# Reading the interface of a BaeR minibinder

The starting design is a 94-residue minibinder modelled against the transcriptional regulatory protein BaeR from Chloroflexota, possibly a single domain of it.

Target: MAIILYVEDHPPAQLLMGAVVAEMTIHTLITAGNGEQARQAALQHRPALYIVDLDLPDTDGVSLIRQLKQIHSASAVLVSAYAESVDVERLSGIVDAYLAKPLDPTDVAQIIEHTLTGSN

Starting design: NASAAEFRAFLFRALMLLEDLVAAGLSMEETAERVEAFVLENANEDFGDRMDEAFEALMDQLEALYERRRSSREGRWVWIFGKGLIFLRRQRRQ

Folding the sequences together gives this model.
């Protein structure tokens, strides 16, 4: 059982992820609505996995993932609405997985399992 | 009163119904009608203000799934740890 930090500024999306994680995994989801809240959550809770939306009100998700990993090293999944504009090669050293919106509950559960079991 | 766990279970059941109907090829309108009916029949008055957010979450997901069906047949990028970024093709949603 691990703590997963989901960084997403849209409350309905936070609820939906909460339902998926609660019902499809044994893990606990915590949420943050912006980069500042996310950094504080990482300091306080030391999550085993970050799931971070690319578009946040105070920062972009890639920059935030770098900051979060400096605070507490853990795998990071980037979430974005526009898969076609993602430069996969630029992200490979920073981001451990990528999910396009709309999030498929099964894909979410599989990525969570892969990233948490792969990190040992 | 309904617990947070009961609310999450309810929302998850509504979400899975939505996903199943989309995969079965129902129209956006038919899917919305069925999901709304499920929500109204299974809602607990004690869920309170979370019901408005639940409806918004389900309708946002519904709209995004149908928009993706209309605009792209490519599927989704998923990065598997140790394997790198891979592309998962859409199945049963085309």
């Amino acid at each position: 059982m691990a703590i997963i930090l989901y960084v997403e500024d849209h409350p309905p999306a936070q609820l939906l992820m909460g339902a998926v994680v609660a019902e499809m995994t044994i893990h606990t989801l915590i949420t943050a609505g912006n980069g500042e809240q996310a950094r504080q959550a990482a300091l306080q809770h030391r999550p085993a996995l970050y799931i971070v939306d690319l578009d946040l009100p105070d920062t972009d998700g890639v920059s935030l993932i770098r900051q979060l990993k400096q605070i507490h090293s853990a795998s990071a999944v980037l979430v974005s609405a526009y898969a076609e504009s993602v430069d996969v090669e630029r992200l490979s050293g920073i981001v451990d997985a990528y999910l396009a919106k709309p999030l498929d509950p099964t894909d979410v559960a599989q990525i969570i399992e892969h990233t948490l079991t792969g990190s040992n | 009163n309904a617990s947070a766990a009961e609310f999450r279970a309810f929302l998850f059941r509504a979400l899975m119904l939505l996903e199943d109907l989309v995969a079965a090829g129902l129209s956006m309108e038919e899917t919305a009608e069925r999901v709304e009916a499920f929500v109204l029949e299974n809602a607990n008055e004690d869920f309170g203000d979370r019901m408005d957010e639940a409806f918004e979450a389900l309708m946002d997901q519904l709209e995004a799934l149908y928009e993706r069906r209309r605009s792209s047949r490519e599927g989704r990028w998923v990065w598997i740890f140790g394997k790198g970024l891979i592309f998962l093709r859409r199945q049963r949603r085309q």

The binder's first helix lies along the target helix running through Leu15 to Met24 and also reaches target Pro105. Its third helix meets target His10, Pro12 and the loop around Pro102, while its strands extend toward target Val88 and His114.

All structures and effects here are computed predictions and may not reflect real binding. Each variant makes substitutions in the binder of the best design so far and is compared with it.

## Variant 1

Q: Is the combination of p.Phe12Trp, p.Ala57Gln and p.Gln61Met favourable for binding?

A: No, it is predicted to be highly unfavourable. Originally, binder Phe12 covers target Ala19, Val20, Glu23 and Met24, binder Ala57 meets target Pro12 and Leu16, and binder Gln61 hydrogen-bonds to the target's Leu103 backbone. The variant cannot be placed reliably. Crowding is plausible, but no single substitution can be blamed.

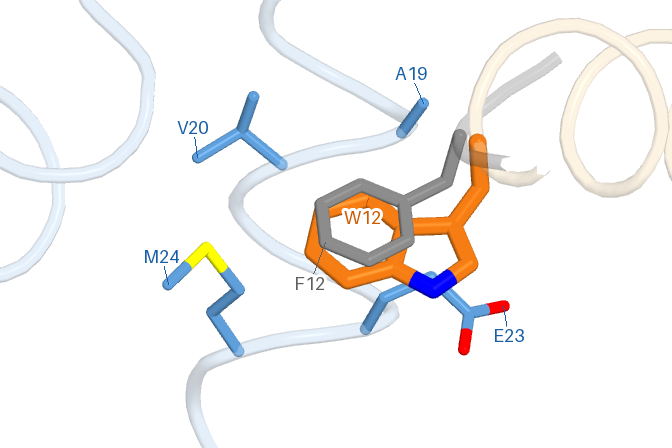
The p.Phe12Trp site with target Ala19, Val20, Glu23 and Met24, showing the old side chain in gray, the new in orange and target residues in blue. In every panel, a dashed line is a polar contact in that particular model; the text follows the consensus of the predictions, so the two can differ.

## Variant 2

Q: Could p.Asp60Thr boost affinity for the target?

A: No, predicted binding stays about level. Binder Asp60, in the third helix, hydrogen-bonds to target His10, whereas threonine makes no lasting contact. That bond seems to contribute little. The starting design is retained.

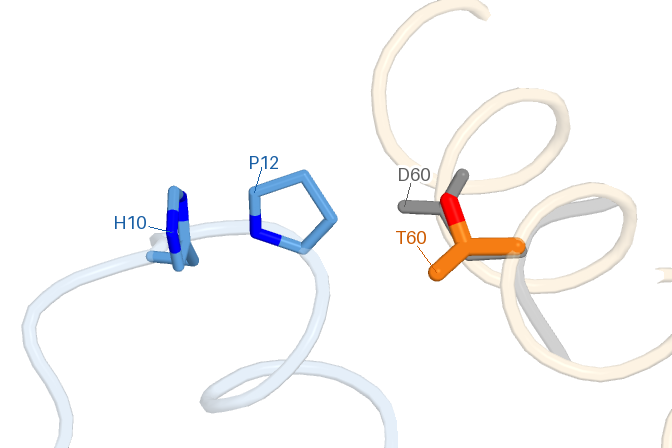
The p.Asp60Thr substitution near target His10 and Pro12.

## Variant 3

Q: What is the expected binding consequence of p.Met16Ala?

A: Decline. Binder Met16 reaches from the first helix to target Pro105, and alanine loses that contact. The long, nonpolar methionine probably helps by covering the proline ring.

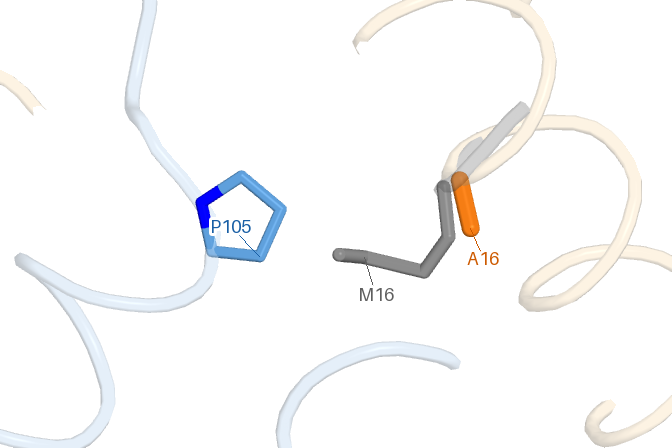
The p.Met16Ala substitution with target Pro105.

## Variant 4

Q: Is the p.Glu19Gln variant a weaker or stronger partner for the target?

A: Stronger, the prediction suggests. Binder Glu19 rests against target Pro105 but puts a negative charge near target Asp104. Glutamine is similar in shape and uncharged, so it keeps the proline contact and presumably relieves the repulsion. This becomes the best design so far.

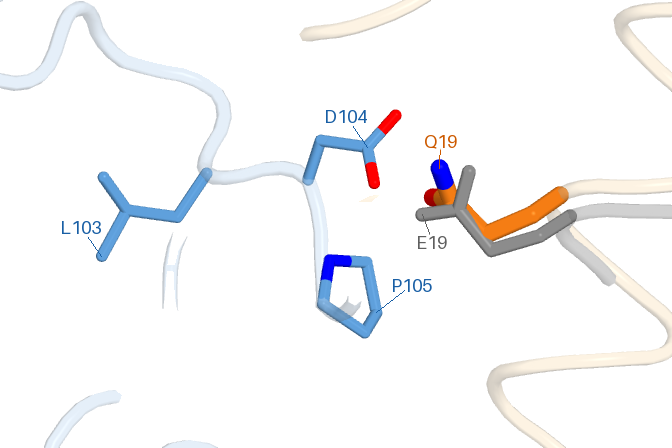
The p.Glu19Gln substitution beside target Leu103, Asp104 and Pro105.

## Variant 5

Q: Is p.Phe12Asp a favourable change for binding?

A: No, it is computed to be very unfavourable. Binder Phe12 spans target Ala19, Val20, Glu23 and Met24; with aspartate, no dependable binding arrangement emerges. A short, charged side chain likely suits this largely nonpolar patch poorly, and target Glu23 may repel it.

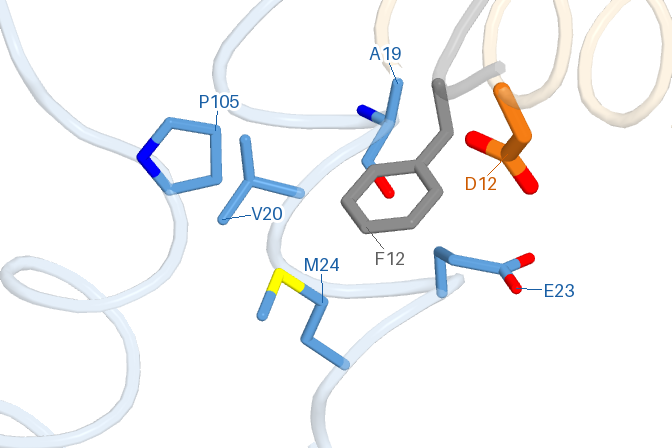
The p.Phe12Asp site with target Ala19, Val20, Glu23, Met24 and Pro105.

## Variant 6

Q: Could p.Ala64Thr strengthen binding?

A: No, it is expected to reduce binding. Both residues touch target Pro102 from the third helix, but binder Arg8 now loses target Ala19. Threonine's branched side chain may fit less comfortably and disturb distant packing, though the local contacts do not settle the cause.

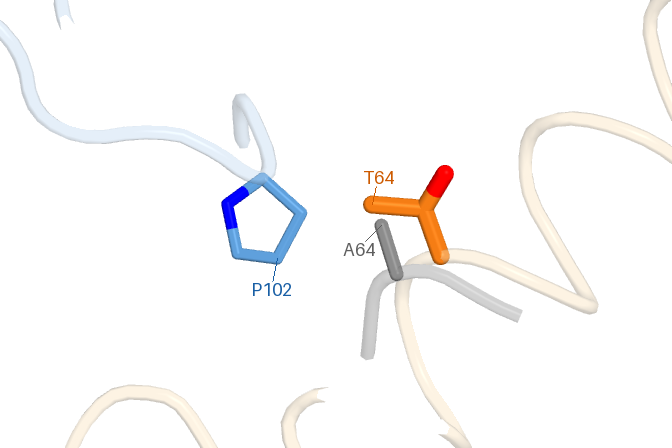
The p.Ala64Thr substitution against target Pro102.

## Variant 7

Q: What is the predicted effect of p.Leu15Val on binding, in brief?

A: Essentially none. Valine keeps the contacts of binder Leu15 with target Leu16 and Pro105, although the binder shifts and its Ala57 leaves target Leu16. A smaller hydrophobic residue seems adequate here, but it is not adopted.

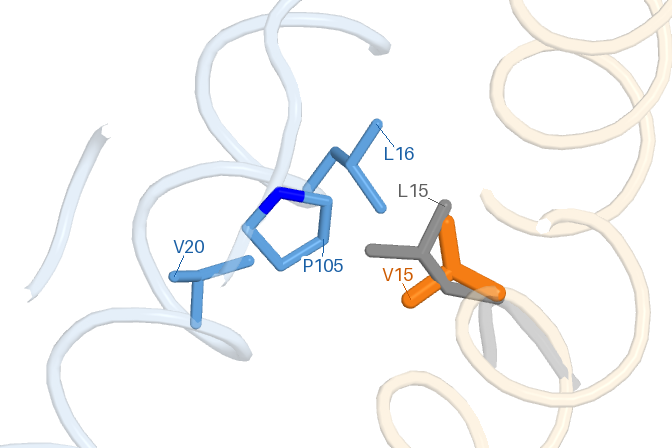
The p.Leu15Val substitution among target Leu16, Val20 and Pro105.

## Variant 8

Q: Does p.Ala57Tyr make a weaker or stronger partner?

A: Far weaker, as modelled. Binder Ala57 sits against target Pro12 and Leu16, and with tyrosine the complex has no trustworthy arrangement. The third helix probably approaches too closely to leave room for an aromatic ring.

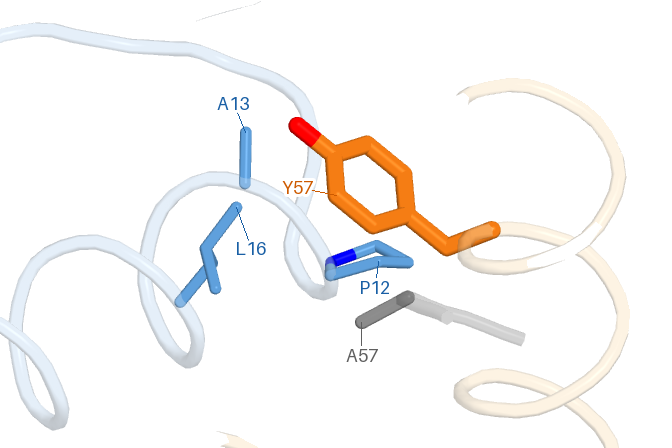
The p.Ala57Tyr site with target Pro12, Ala13 and Leu16.

## Variant 9

Q: Are p.Phe12Ala, p.Arg50Glu and p.Arg68Lys favourable together?

A: No, they are predicted to be strongly unfavourable. Binder Ala12 retains only target Glu23 from the phenylalanine's patch, and binder Leu15 loses target Leu16. Binder position 50 still grazes target Leu15, and position 68 still meets target Pro102. Losing the ring is the likeliest cause, though it is not isolated here.

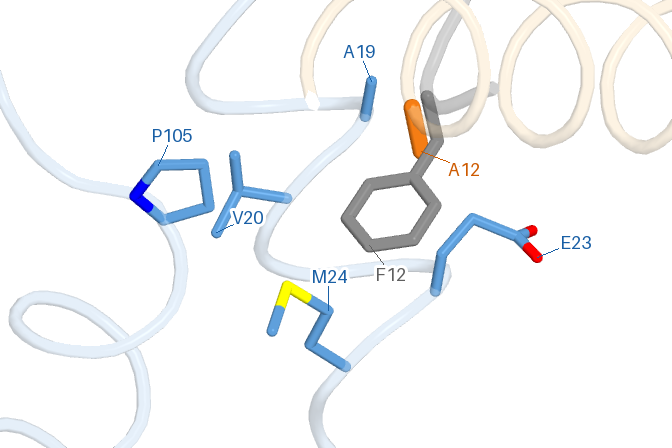
The p.Phe12Ala substitution with target Ala19, Val20, Glu23, Met24 and Pro105.

## Variant 10

Q: Might p.Arg8Leu raise affinity?

A: No, computed binding is about unchanged. In the first helix, binder Arg8 touches target Ala19 and Ala22, while leucine touches target Gly18 and Ala19. Binder Arg76, Val78 and Lys83 pick up target Ala100, Leu99 and His114, respectively. The extra contacts bring no clear gain, and the substitution is left behind.

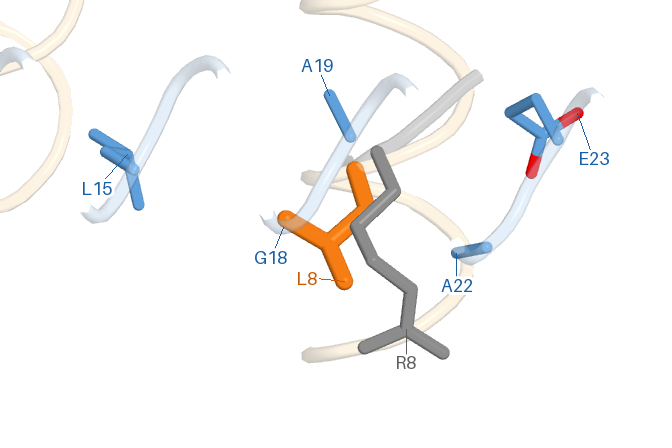
The p.Arg8Leu substitution near target Leu15, Gly18, Ala19, Ala22 and Glu23.

## Variant 11

Q: How would you sum up the modelled binding effect of p.Ala5Pro, p.Gln61Ala and p.Ala64Thr?

A: Steep decline. Binder Gln61 lies against target Leu16 and hydrogen-bonds to the target's Leu103 backbone; alanine only brushes the leucine. Binder position 5 still skims target Glu23, and position 64 keeps target Pro102. Thr64 is already unfavourable alone, and the lost bond or a helix-disrupting proline may add to the cost.

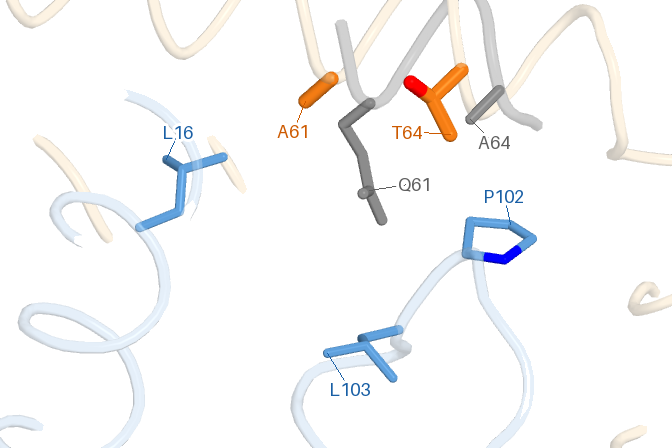
The p.Gln61Ala and p.Ala64Thr substitutions with target Leu16, Pro102 and Leu103.

## Variant 12

Q: Is the p.Arg8Asn variant a weaker or stronger partner?

A: Stronger, by prediction. Binder Asn8 touches target Ala19 and Ala22 just as arginine does, so the contacts do not explain the gain. A compact polar residue may suit this spot, since removing the charge with leucine brings no such benefit. This is now the best design so far, carrying Asn8 and Gln19.

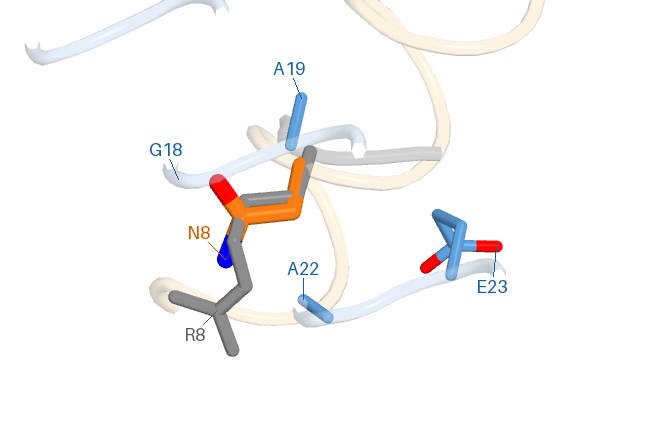
The p.Arg8Asn substitution near target Gly18, Ala19, Ala22 and Glu23.

## Variant 13

Q: Is combining p.Ala9Glu, p.Arg68Lys and p.Phe87Ala favourable?

A: It is predicted to be neutral. Binder position 9 stays at the fringe of target Glu23, Lys68 meets target Pro102 as arginine does, and binder position 87 has no stable contact either way. Binder Gln61 loses target Leu16. These positions appear tolerant as a group, but none of the substitutions is kept.

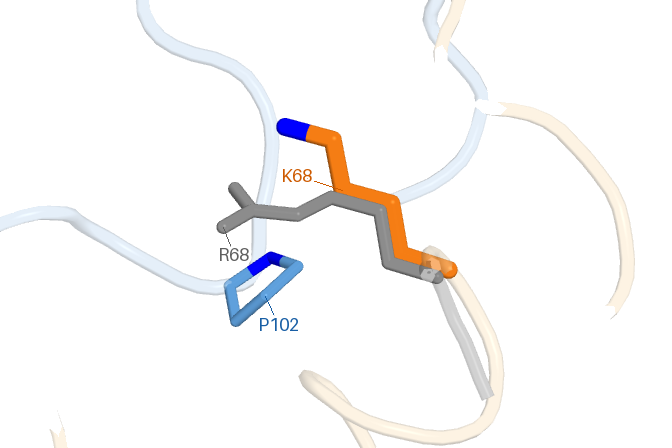
The p.Arg68Lys substitution beside target Pro102.

## Variant 14

Q: Could p.Ala5Leu, p.Val78Ala and p.Phe81Leu boost binding?

A: No, binding is expected to stay level. The binder shifts, and its position 5 still grazes target Glu23. Binder Val78 has no persistent contact by this stage, while alanine brushes target Tyr98. In the adjoining loop, binder Leu81 lightly touches target Ala97 as well as the Asp96 that phenylalanine skims. Such glancing contacts seem to matter little, and the set is dropped.

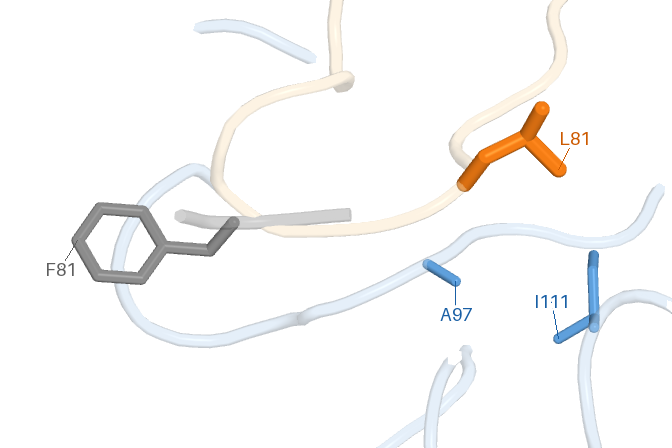
The p.Phe81Leu substitution with target Ala97 and Ile111, with the old binder laid onto the new pose.

## Variant 15

Q: Briefly, what is the computed binding consequence of p.Phe12Gln?

A: Severe decline. Binder Gln12 still reaches target Ala19, Glu23 and Met24 but misses Val20, and binder Leu15 loses target Leu16. New contacts from binder Asn8 to target Glu23 and binder Trp79 to target Asp96 do not compensate. A polar amide apparently cannot replace the ring's broad nonpolar face.

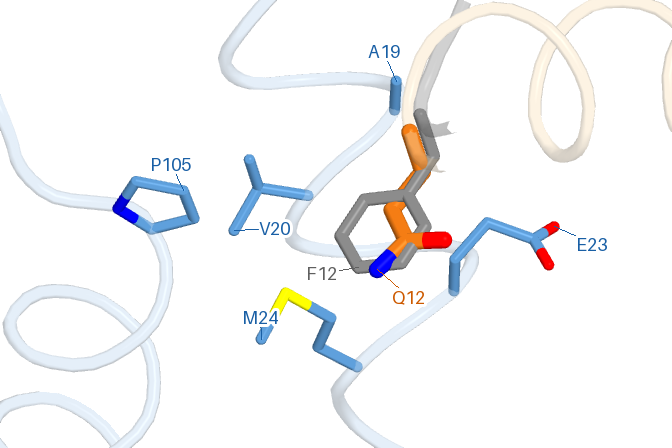
The p.Phe12Gln substitution with target Ala19, Val20, Glu23, Met24 and Pro105.

## Variant 16

Q: Does p.Leu11Phe give a weaker or stronger partner?

A: Weaker, the model suggests. Both side chains meet target Leu15, Leu16 and Ala19, but the binder moves. Its Phe12 loses target Ala19, its Glu53 loses target Leu15, and its Ala57 loses target Leu16. The bulkier ring probably props neighbouring residues away from the surface.

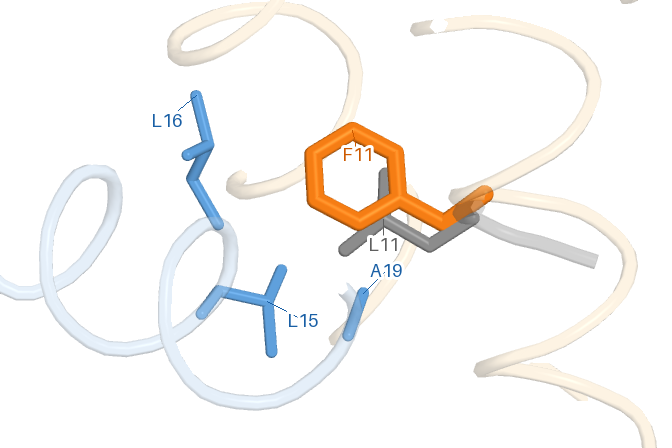
The p.Leu11Phe substitution against target Leu15, Leu16 and Ala19.

## Variant 17

Q: Are p.Glu53Thr, p.Ala57Gly and p.Tyr66Met favourable together?

A: Yes, they are predicted to be favourable. Binder Glu53 touches target Leu15, whereas threonine also reaches target Pro11 and Pro12. Binder Gly57 only skims target Pro12 and Leu16, and binder position 66 makes no lasting contact before or after. Binder Leu15 and Gln61 both lose target Leu16. Smaller residues may let the third helix settle against the prolines, but credit cannot be divided. All three join the best design so far.

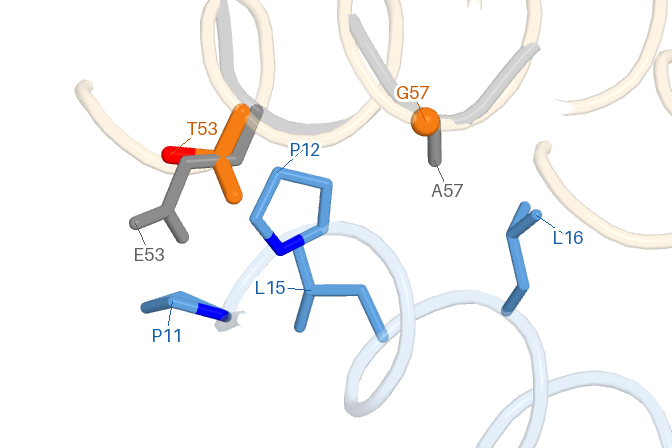
The p.Glu53Thr and p.Ala57Gly substitutions with target Pro11, Pro12, Leu15 and Leu16.

## Variant 18

Q: Could p.Phe12Ala, p.Gln61Arg and p.Trp79Tyr raise affinity?

A: No, they are expected to reduce it. Binder Ala12 loses target Val20 and Met24. Binder Arg61 keeps the hydrogen bond to the target's Leu103 backbone and adds contact with target Leu16. By now, binder Trp79 lies against target Val88, Asp96 and Ala97, with backbone hydrogen bonds to target Ala97 and Tyr98; tyrosine only grazes that stretch. Either aromatic replacement could contribute to the decline.

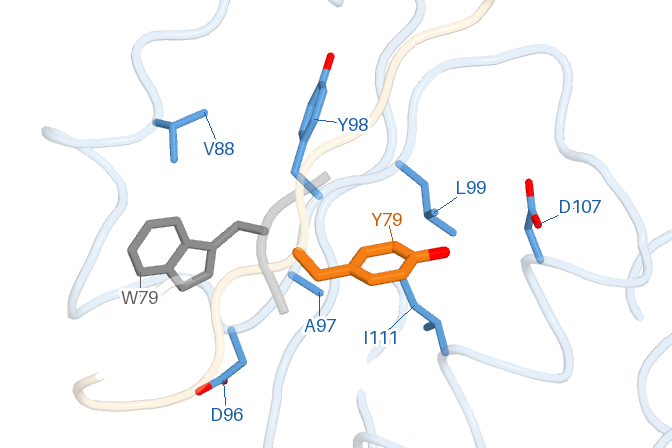
The p.Trp79Tyr substitution with target Val88, Asp96, Ala97, Tyr98 and Leu99.

## The best design and what the target wants

Variant 17 is best overall, carrying p.Arg8Asn, p.Glu19Gln, p.Glu53Thr, p.Ala57Gly and p.Tyr66Met. It is predicted to bind far better than the starting design, with a confidently modelled interface.

Final design: NASAAEFNAFLFRALMLLQDLVAAGLSMEETAERVEAFVLENANEDFGDRMDTAFEGLMDQLEALMERRRSSREGRWVWIFGKGLIFLRRQRRQ

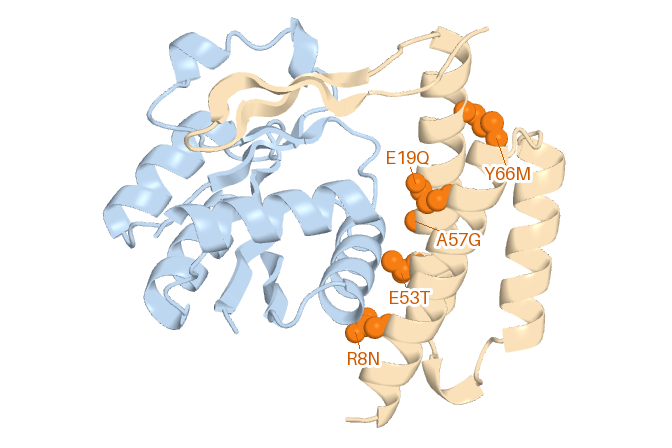
The final complex, with the target pale blue, the binder pale orange and side chains that differ from the start as orange spheres.

The predictions favour a nonpolar face on the binder's first helix. Phe12 covers the patch around target Val20 and Met24, and every variant replacing it fares worse. Leucine is preferred to phenylalanine at binder position 11, and methionine to alanine at 16, while 15 accepts leucine or valine. Beside this face, they favour compact Asn8 and uncharged Gln19.

On the binder's third helix, they favour small residues: Thr53 and Gly57, tested only together with Met66, near the target's Pro11 and Pro12, and Ala64 against target Pro102. Binder Gln61's bond to the target's Leu103 backbone and binder Trp79's pairing with the target strand look worth keeping, though neither is tested alone. Binder Arg76 also forms salt bridges with target Asp104 and Asp107, but is never varied.

The predictions argue against a negative charge at binder position 19, small or polar residues at 12, and added bulk at 11, 57 or 64.